# Nanobody mutations at the surface of UPF0102 protein DFJ65_1685

Target, UPF0102 protein DFJ65_1685 from Dermacoccaceae, possibly a single domain of it: MDEEMTRHRRSLGAQGEEIAADYLRSLDWSLLERNWRCNEGELDMIAYDCETGAVVAVEVKTRNTAHFGRPVEHVGQDKIDRVHRLVRRWLYEQGLFAREVRVDLIGIVLVDDAVVDLEHLRDIA

Starting nanobody: EVKLVESGGGLVQPGGSLRLSCAASGSLVSKMLVGWYRQTPGKQRDLVADIDPFGKIKYGDSVKGRFTISRDNTKNTVYLQMNSLKPEDTAVYYCYGPPNPDRDYWGQGTQVTVSS

In silico complex, binder last:
Amino acid sequence: MDEEMTRHRRSLGAQGEEIAADYLRSLDWSLLERNWRCNEGELDMIAYDCETGAVVAVEVKTRNTAHFGRPVEHVGQDKIDRVHRLVRRWLYEQGLFAREVRVDLIGIVLVDDAVVDLEHLRDIA
Amino acid sequence: EVKLVESGGGLVQPGGSLRLSCAASGSLVSKMLVGWYRQTPGKQRDLVADIDPFGKIKYGDSVKGRFTISRDNTKNTVYLQMNSLKPEDTAVYYCYGPPNPDRDYWGQGTQVTVSS
């Protein structure tokens, strides 16, 4: 990175999350929340999957190289369980009914601001 | 507490139309799963239609294409437009909201009778 990269110095995670948001919009999903926080943790995205009628917590993993396996590898069950609890807390705070709740992962590989790979794992819990 | 009040039932000839209304209080229909079930004597209540907070609608198989559910958030009311009514649509129609930990929310019901 040099001086001319300053205008492009968004974090890798922020770039990945914007790409994930565009991808979900291309599926006609509604984005309900981004970067939600409470005293017990945080969620990257909350979306509505209009095909299944599920409220989906979407966790985004982004890397700038393919050298170390897929971005979605090694997501532990404890993390998945916590994400499930957090999205249900969000629903409670919003006063919203959801028919179903789901957790998805989106893994993204960016090289020179180009998406080299995008993987969407549905219903990982 | 949540309260659901139905109206709009009545007697209609086959092929006719009716519009049912379900006015809610104690919660916003924009945040609920709200819908309609119907019951004939001696039978269980069957789903007619429902709509969730995100606008996703489900219909019972026997009413698809003839009935339309809609929501008016400014009046906190859910409607069921029933077209091309048939004698088998004769039933008591109940407005239904989602269960809470303690109980379901049901209206008192409105009679729809389709007869010559």

The site ran from the target's strand residues L32, Y48, G53 and V55 to a helix ending at Q94 and the loop from G95 to R99. On the nanobody, K31 hydrogen-bonded to the backbone of target Q94 and F97, while L33, P53 and P98 gathered around F97. Nanobody F54 lay on a hydrophobic patch, and D50 and D52 formed salt bridges with target R99.

Every structure and effect we will look at came from computation, with no experiment behind it. Both chains are numbered sequentially, without an antibody scheme. Mutations are always in the nanobody, and each mutant was compared with the current lead, initially the starting design.

## L33W

L33W was expected to be a much weaker binder. This CDR1 leucine had rested against target F97, and with tryptophan no reliable complex emerged. The indole may have been too bulky for the space.

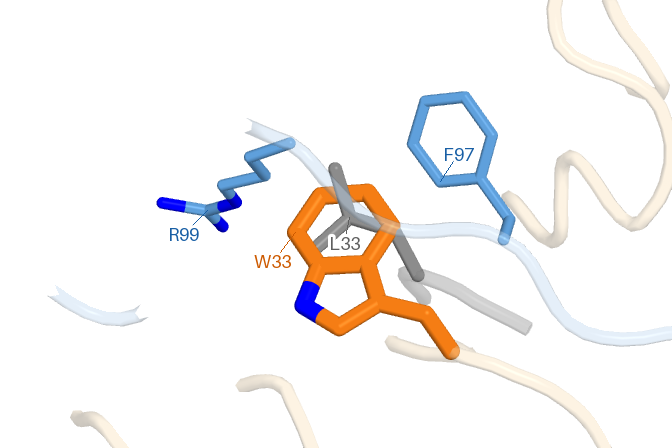
L33W beside target F97 and R99, with the old side chain in gray, the new one in orange and the target's residues in blue. Dashes in these pictures mark polar contacts in a single prediction; the text follows the consensus of the predictions, so the two can differ.

## L33M

With L33M, we had a mutant expected to bind more weakly. Methionine still met target F97 and also reached R99, but the extra reach did not help. Perhaps a flexible chain fitted less snugly than branched leucine.

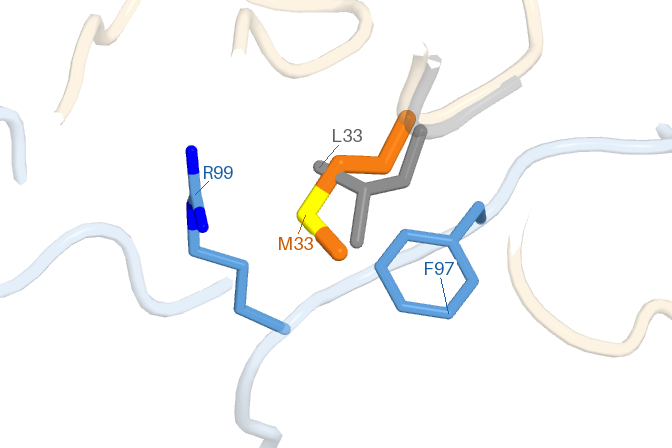
L33M with target F97 and R99.

## K56D

K56D, in CDR2, left predicted binding about the same. Lysine had lain along target T52 and G53 and hydrogen-bonded to the C50 backbone. Aspartate exchanged these for a salt bridge with target R99, keeping the backbone hydrogen bond to that residue. Nanobody D52 also lost its hydrogen bond to target Y48, so gains and losses may have cancelled.

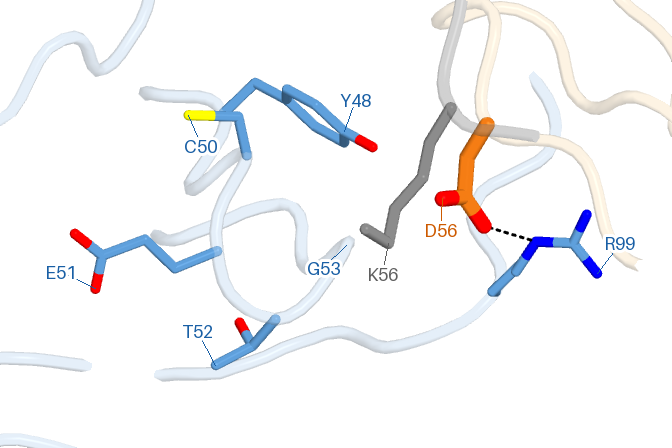
K56D among target Y48, C50, T52, G53 and R99.

## D50W+D52E

The double mutant D50W+D52E was expected to be a far weaker binder, and it found no dependable pose. Both CDR2 aspartates had paired with target R99. Tryptophan removed a charge and glutamate lengthened the other acid's reach, so either could have upset the arrangement.

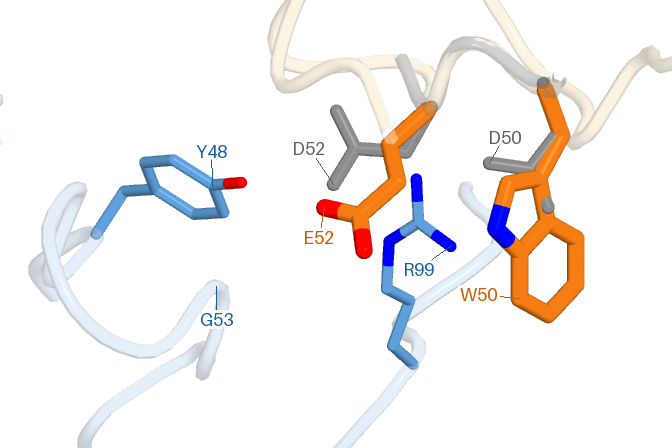
D50W+D52E laid onto the earlier design's pose, with target Y48, G53 and R99.

## L33F

For L33F, the expectation was much weaker binding. An aromatic ring might seem a natural partner for target F97, but leucine's contact gave way to an uncertain pose. As with tryptophan, the likely problem was shape.

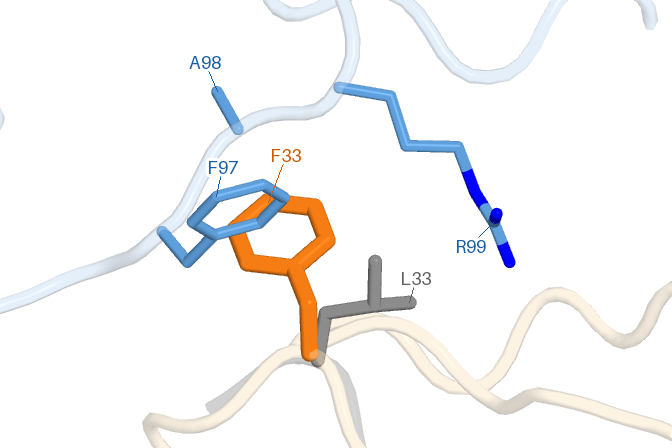
L33F laid onto the earlier design's pose, near target F97, A98 and R99.

## K58N+P99R

K58N+P99R was expected to be a stronger binder and became the current lead. In CDR2, K58 had placed a positive charge against target R99, whereas neutral asparagine only grazed it. Nanobody position 99, in CDR3, had no lasting contact before or after. Nanobody L33 now reached target R99 and P53 reached target L96, although K56 lost its bond to the target's C50 backbone. Relief of repulsion was plausible, but this mutant could not separate the two mutations.

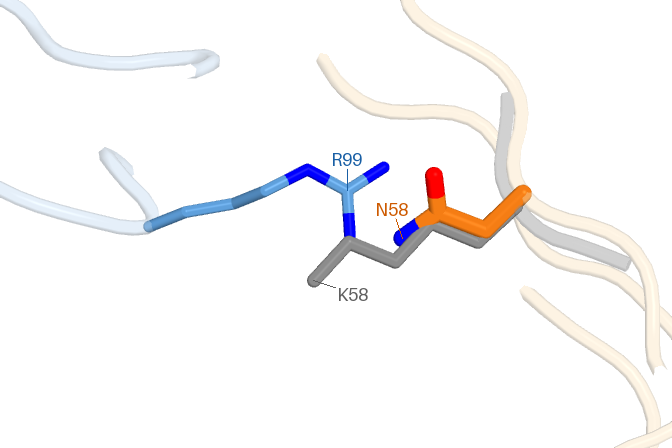
K58N next to target R99.

## I51V

I51V was expected to bind about as well as the current lead and was not kept. Both side chains at this CDR2 position only brushed target R99, so trimming a methyl group changed little at the interface.

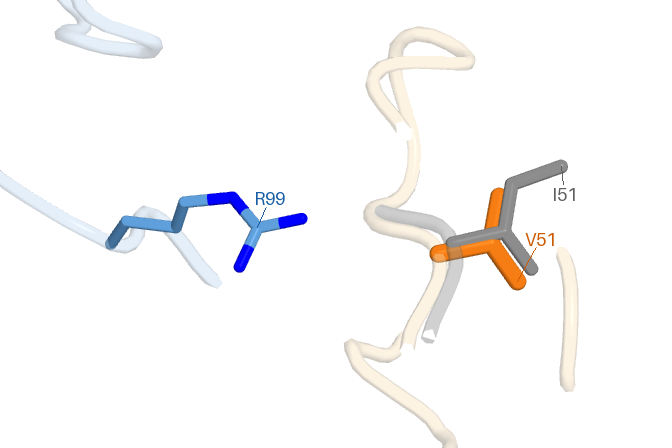
I51V near target R99.

## D50L+N100R

Much weaker binding was predicted for D50L+N100R, which could not be placed reliably on the target. Leucine could not replace the salt bridge from D50 to target R99, while N100, in CDR3, had had no persistent contact to lose. That made D50L the likelier cause, though the added arginine could not be excluded.

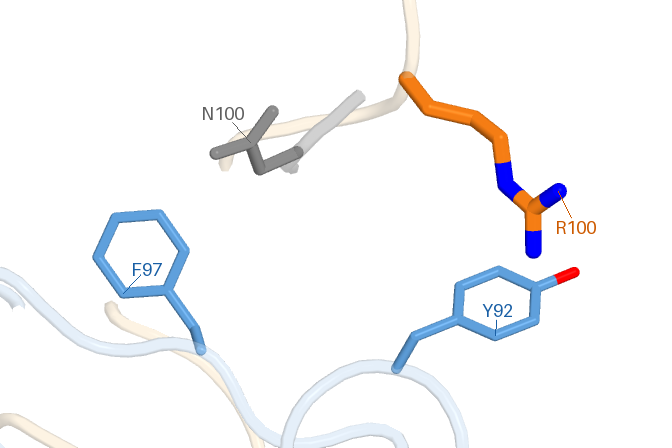
N100R laid onto the earlier design's pose, with target Y92 and F97.

## K56H+N58D

K56H+N58D was also expected to be a far weaker binder. Histidine kept the contact with target G53 and the backbone bond to target R99 but lost T52, while D58 gained a salt bridge with that arginine. These contacts did not explain so large a drop, but a new salt bridge was clearly no guarantee.

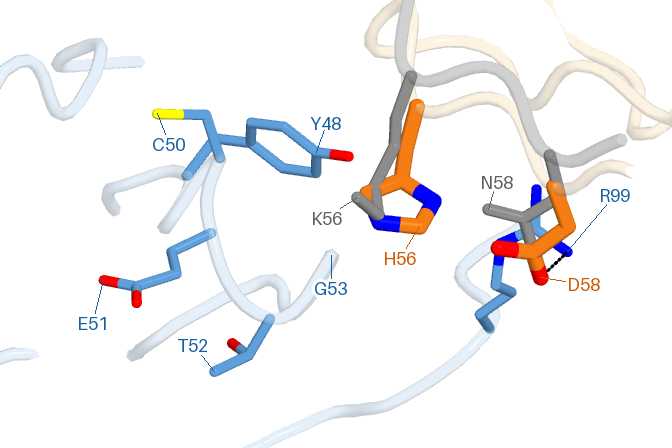
K56H+N58D with target T52, G53 and R99.

## P98A

P98A gave a mutant expected to be a stronger binder, and it took over as the current lead. Alanine, like proline, sat against target F97. Nearby, nanobody N100 gained a hydrogen bond to the backbone of target L96. Nanobody K56 also reached target Y48, while L33 lost touch with target R99. Removing the proline ring may have let CDR3 settle more favorably against the target's loop.

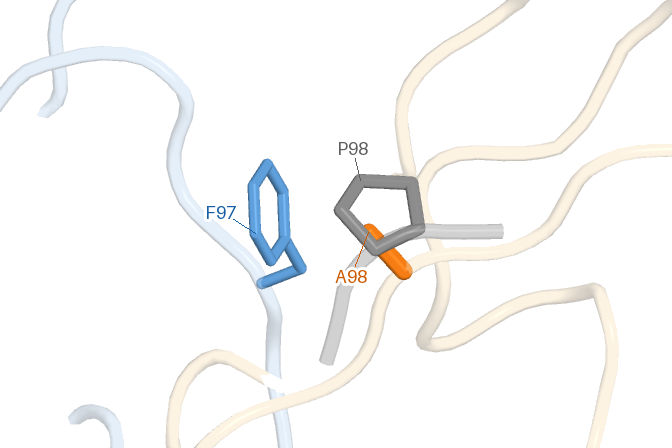
P98A against target F97.

## F54L

F54L was expected to weaken binding sharply. The CDR2 phenylalanine had spanned target L32, Y48, V55 and L96, but leucine reached only L32 and Y48. Nanobody K31 also lost target L96, and a new bond from K56 to the target's E51 backbone did not compensate. The patch apparently needed the breadth of the ring.

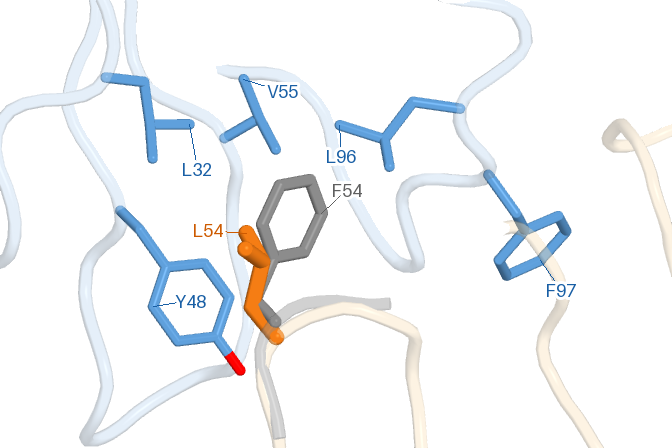
F54L with target L32, Y48, V55, L96 and F97.

## N58K

Restoring lysine with N58K made little difference to expected binding, so asparagine stayed. The positive charge again lay against target R99, and nanobody K56 lost its contact with target Y48. Any repulsion evidently cost little in this background, which cautioned against crediting the earlier gain to K58N alone.

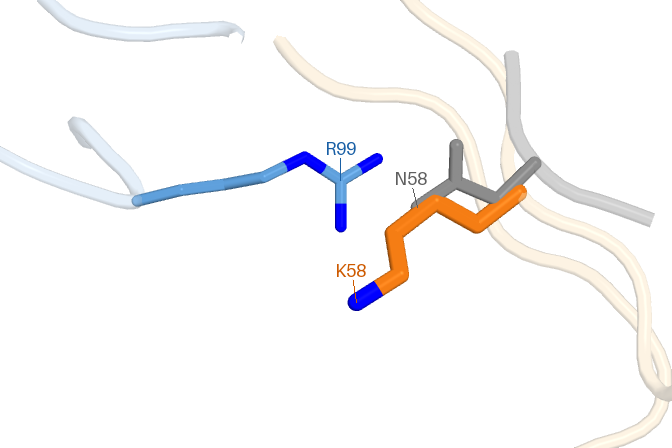
N58K beside target R99.

## D52R+K56N

We expected a much weaker binder from D52R+K56N, for which no credible pose appeared. D52 had bonded to target Y48 and R99, and K56 had touched Y48, C50, T52, G53 and R99. Putting arginine opposite arginine probably turned attraction into repulsion, although K56N may have contributed.

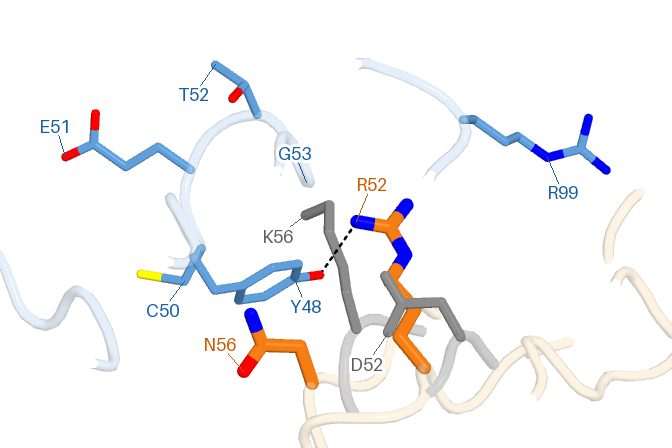
D52R+K56N laid onto the earlier design's pose, with target Y48, C50, T52, G53 and R99.

## L33M in the P98A background

On this lead, too, L33M was expected to be a weaker binder. Methionine again added target R99 to leucine's contact with F97, while nanobody K56 lost target Y48. The repeat supported a preference for leucine's shape.

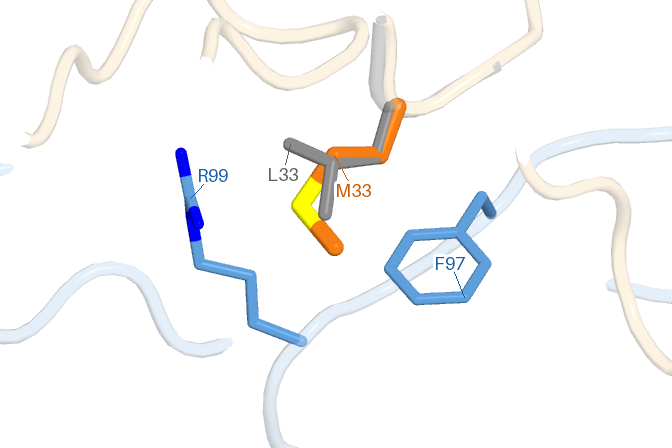
L33M alongside target F97 and R99.

## D52S

D52S alone was expected to make a far weaker binder. Aspartate had hydrogen-bonded to target Y48 and paired with target R99, and with serine the pose became uncertain. Here position 52 was isolated, and a short, neutral hydroxyl apparently could not stand in for the carboxylate.

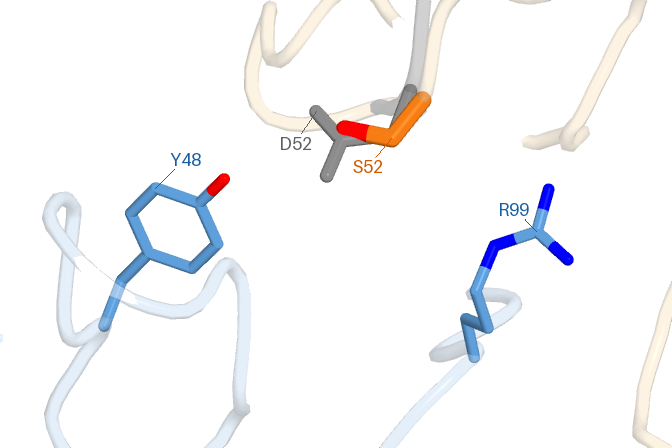
D52S laid onto the earlier design's pose, with target Y48 and R99.

## V34I+R99A

V34I+R99A came out roughly level in expected binding and was not carried forward. Position 34, in CDR1, stayed clear of the target, and the nanobody's residue 99 only skimmed target F97 as either arginine or alanine. Neighboring contacts shifted, but the nanobody's arginine seemed dispensable.

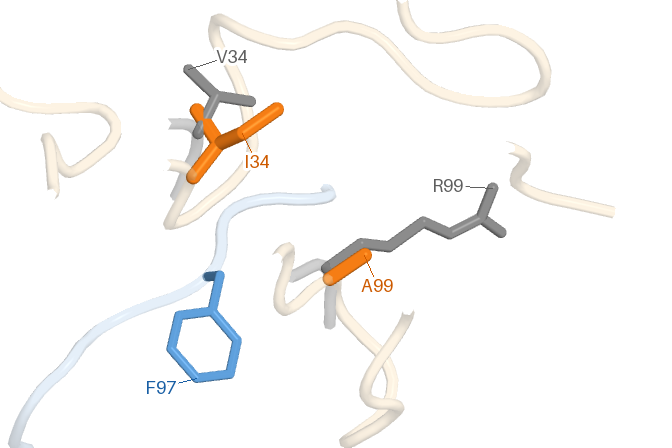
V34I+R99A with target F97.

## K56G

K56G was expected to be a stronger binder and became the current lead. Glycine gave up lysine's contacts with target Y48, C50, T52 and G53, retaining only the backbone hydrogen bond to target R99. Nanobody D52 now also nestled against target Y48. Since aspartate had brought no gain here, removing the positive charge seemed an incomplete explanation. Glycine's small size or backbone freedom may have helped CDR2 settle.

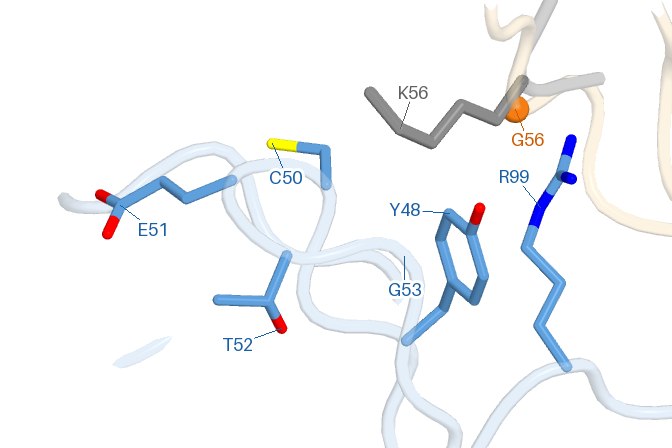
K56G with target Y48, C50, T52, G53 and R99.

## F54L in the K56G background

Once more, F54L was expected to be a much weaker binder. Phenylalanine by now also touched target A98, and leucine lost that along with V55 and L96. Nanobody K31 again lost target L96, and a new backbone bond from G56 to target Y48 did not make up for the uncovered patch.

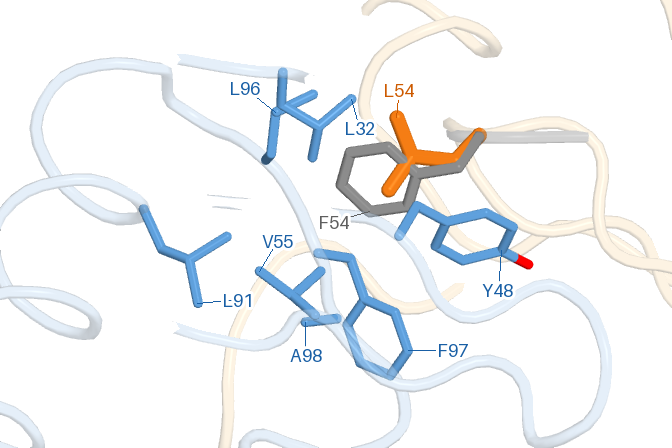
F54L among target L32, Y48, V55, L96 and A98.

## The final design and its target

The best design overall carried K56G+K58N+P98A+P99R. It had a confidently modelled interface and was expected to be a much stronger binder than the starting nanobody.

Final nanobody: EVKLVESGGGLVQPGGSLRLSCAASGSLVSKMLVGWYRQTPGKQRDLVADIDPFGGINYGDSVKGRFTISRDNTKNTVYLQMNSLKPEDTAVYYCYGARNPDRDYWGQGTQVTVSS

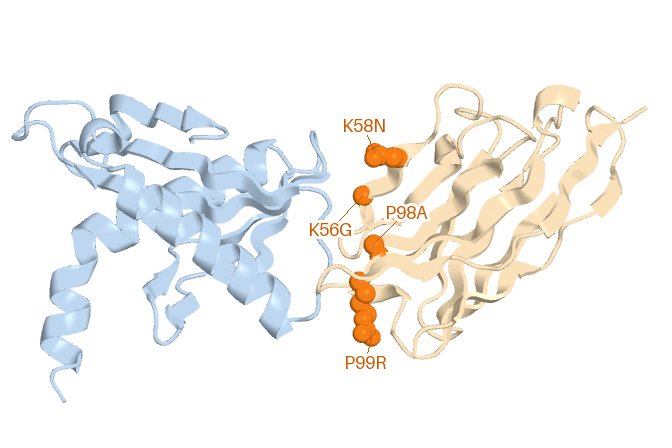
The final complex, with the target in pale blue, the nanobody in pale orange and the side chains that differ from the start as orange spheres.

So what did this target want? The predictions favored a broad aromatic side chain at nanobody position 54, covering target L32, Y48, V55, L96 and A98. They favored aspartates at 50 and 52 facing target R99, with direct evidence for 52 and only double mutants for 50. Against target F97, they preferred leucine at 33, alongside nanobody P53 and K31, whose backbone bonding was retained but never tested by mutation.

Around that core, the predicted gains from single mutations came from smaller residues: glycine at nanobody 56, which kept its backbone bond, and alanine at nanobody 98, which came with a new bond from N100 to the target's loop. Nanobody positions 34, 51, 58 and 99 looked more tolerant, although aspartate at 58 fared badly together with histidine at 56. The predictions argued against aromatics or methionine at 33, shrinking F54 to leucine, disturbing the aspartate pair, and assuming that an extra contact with target R99 would improve binding.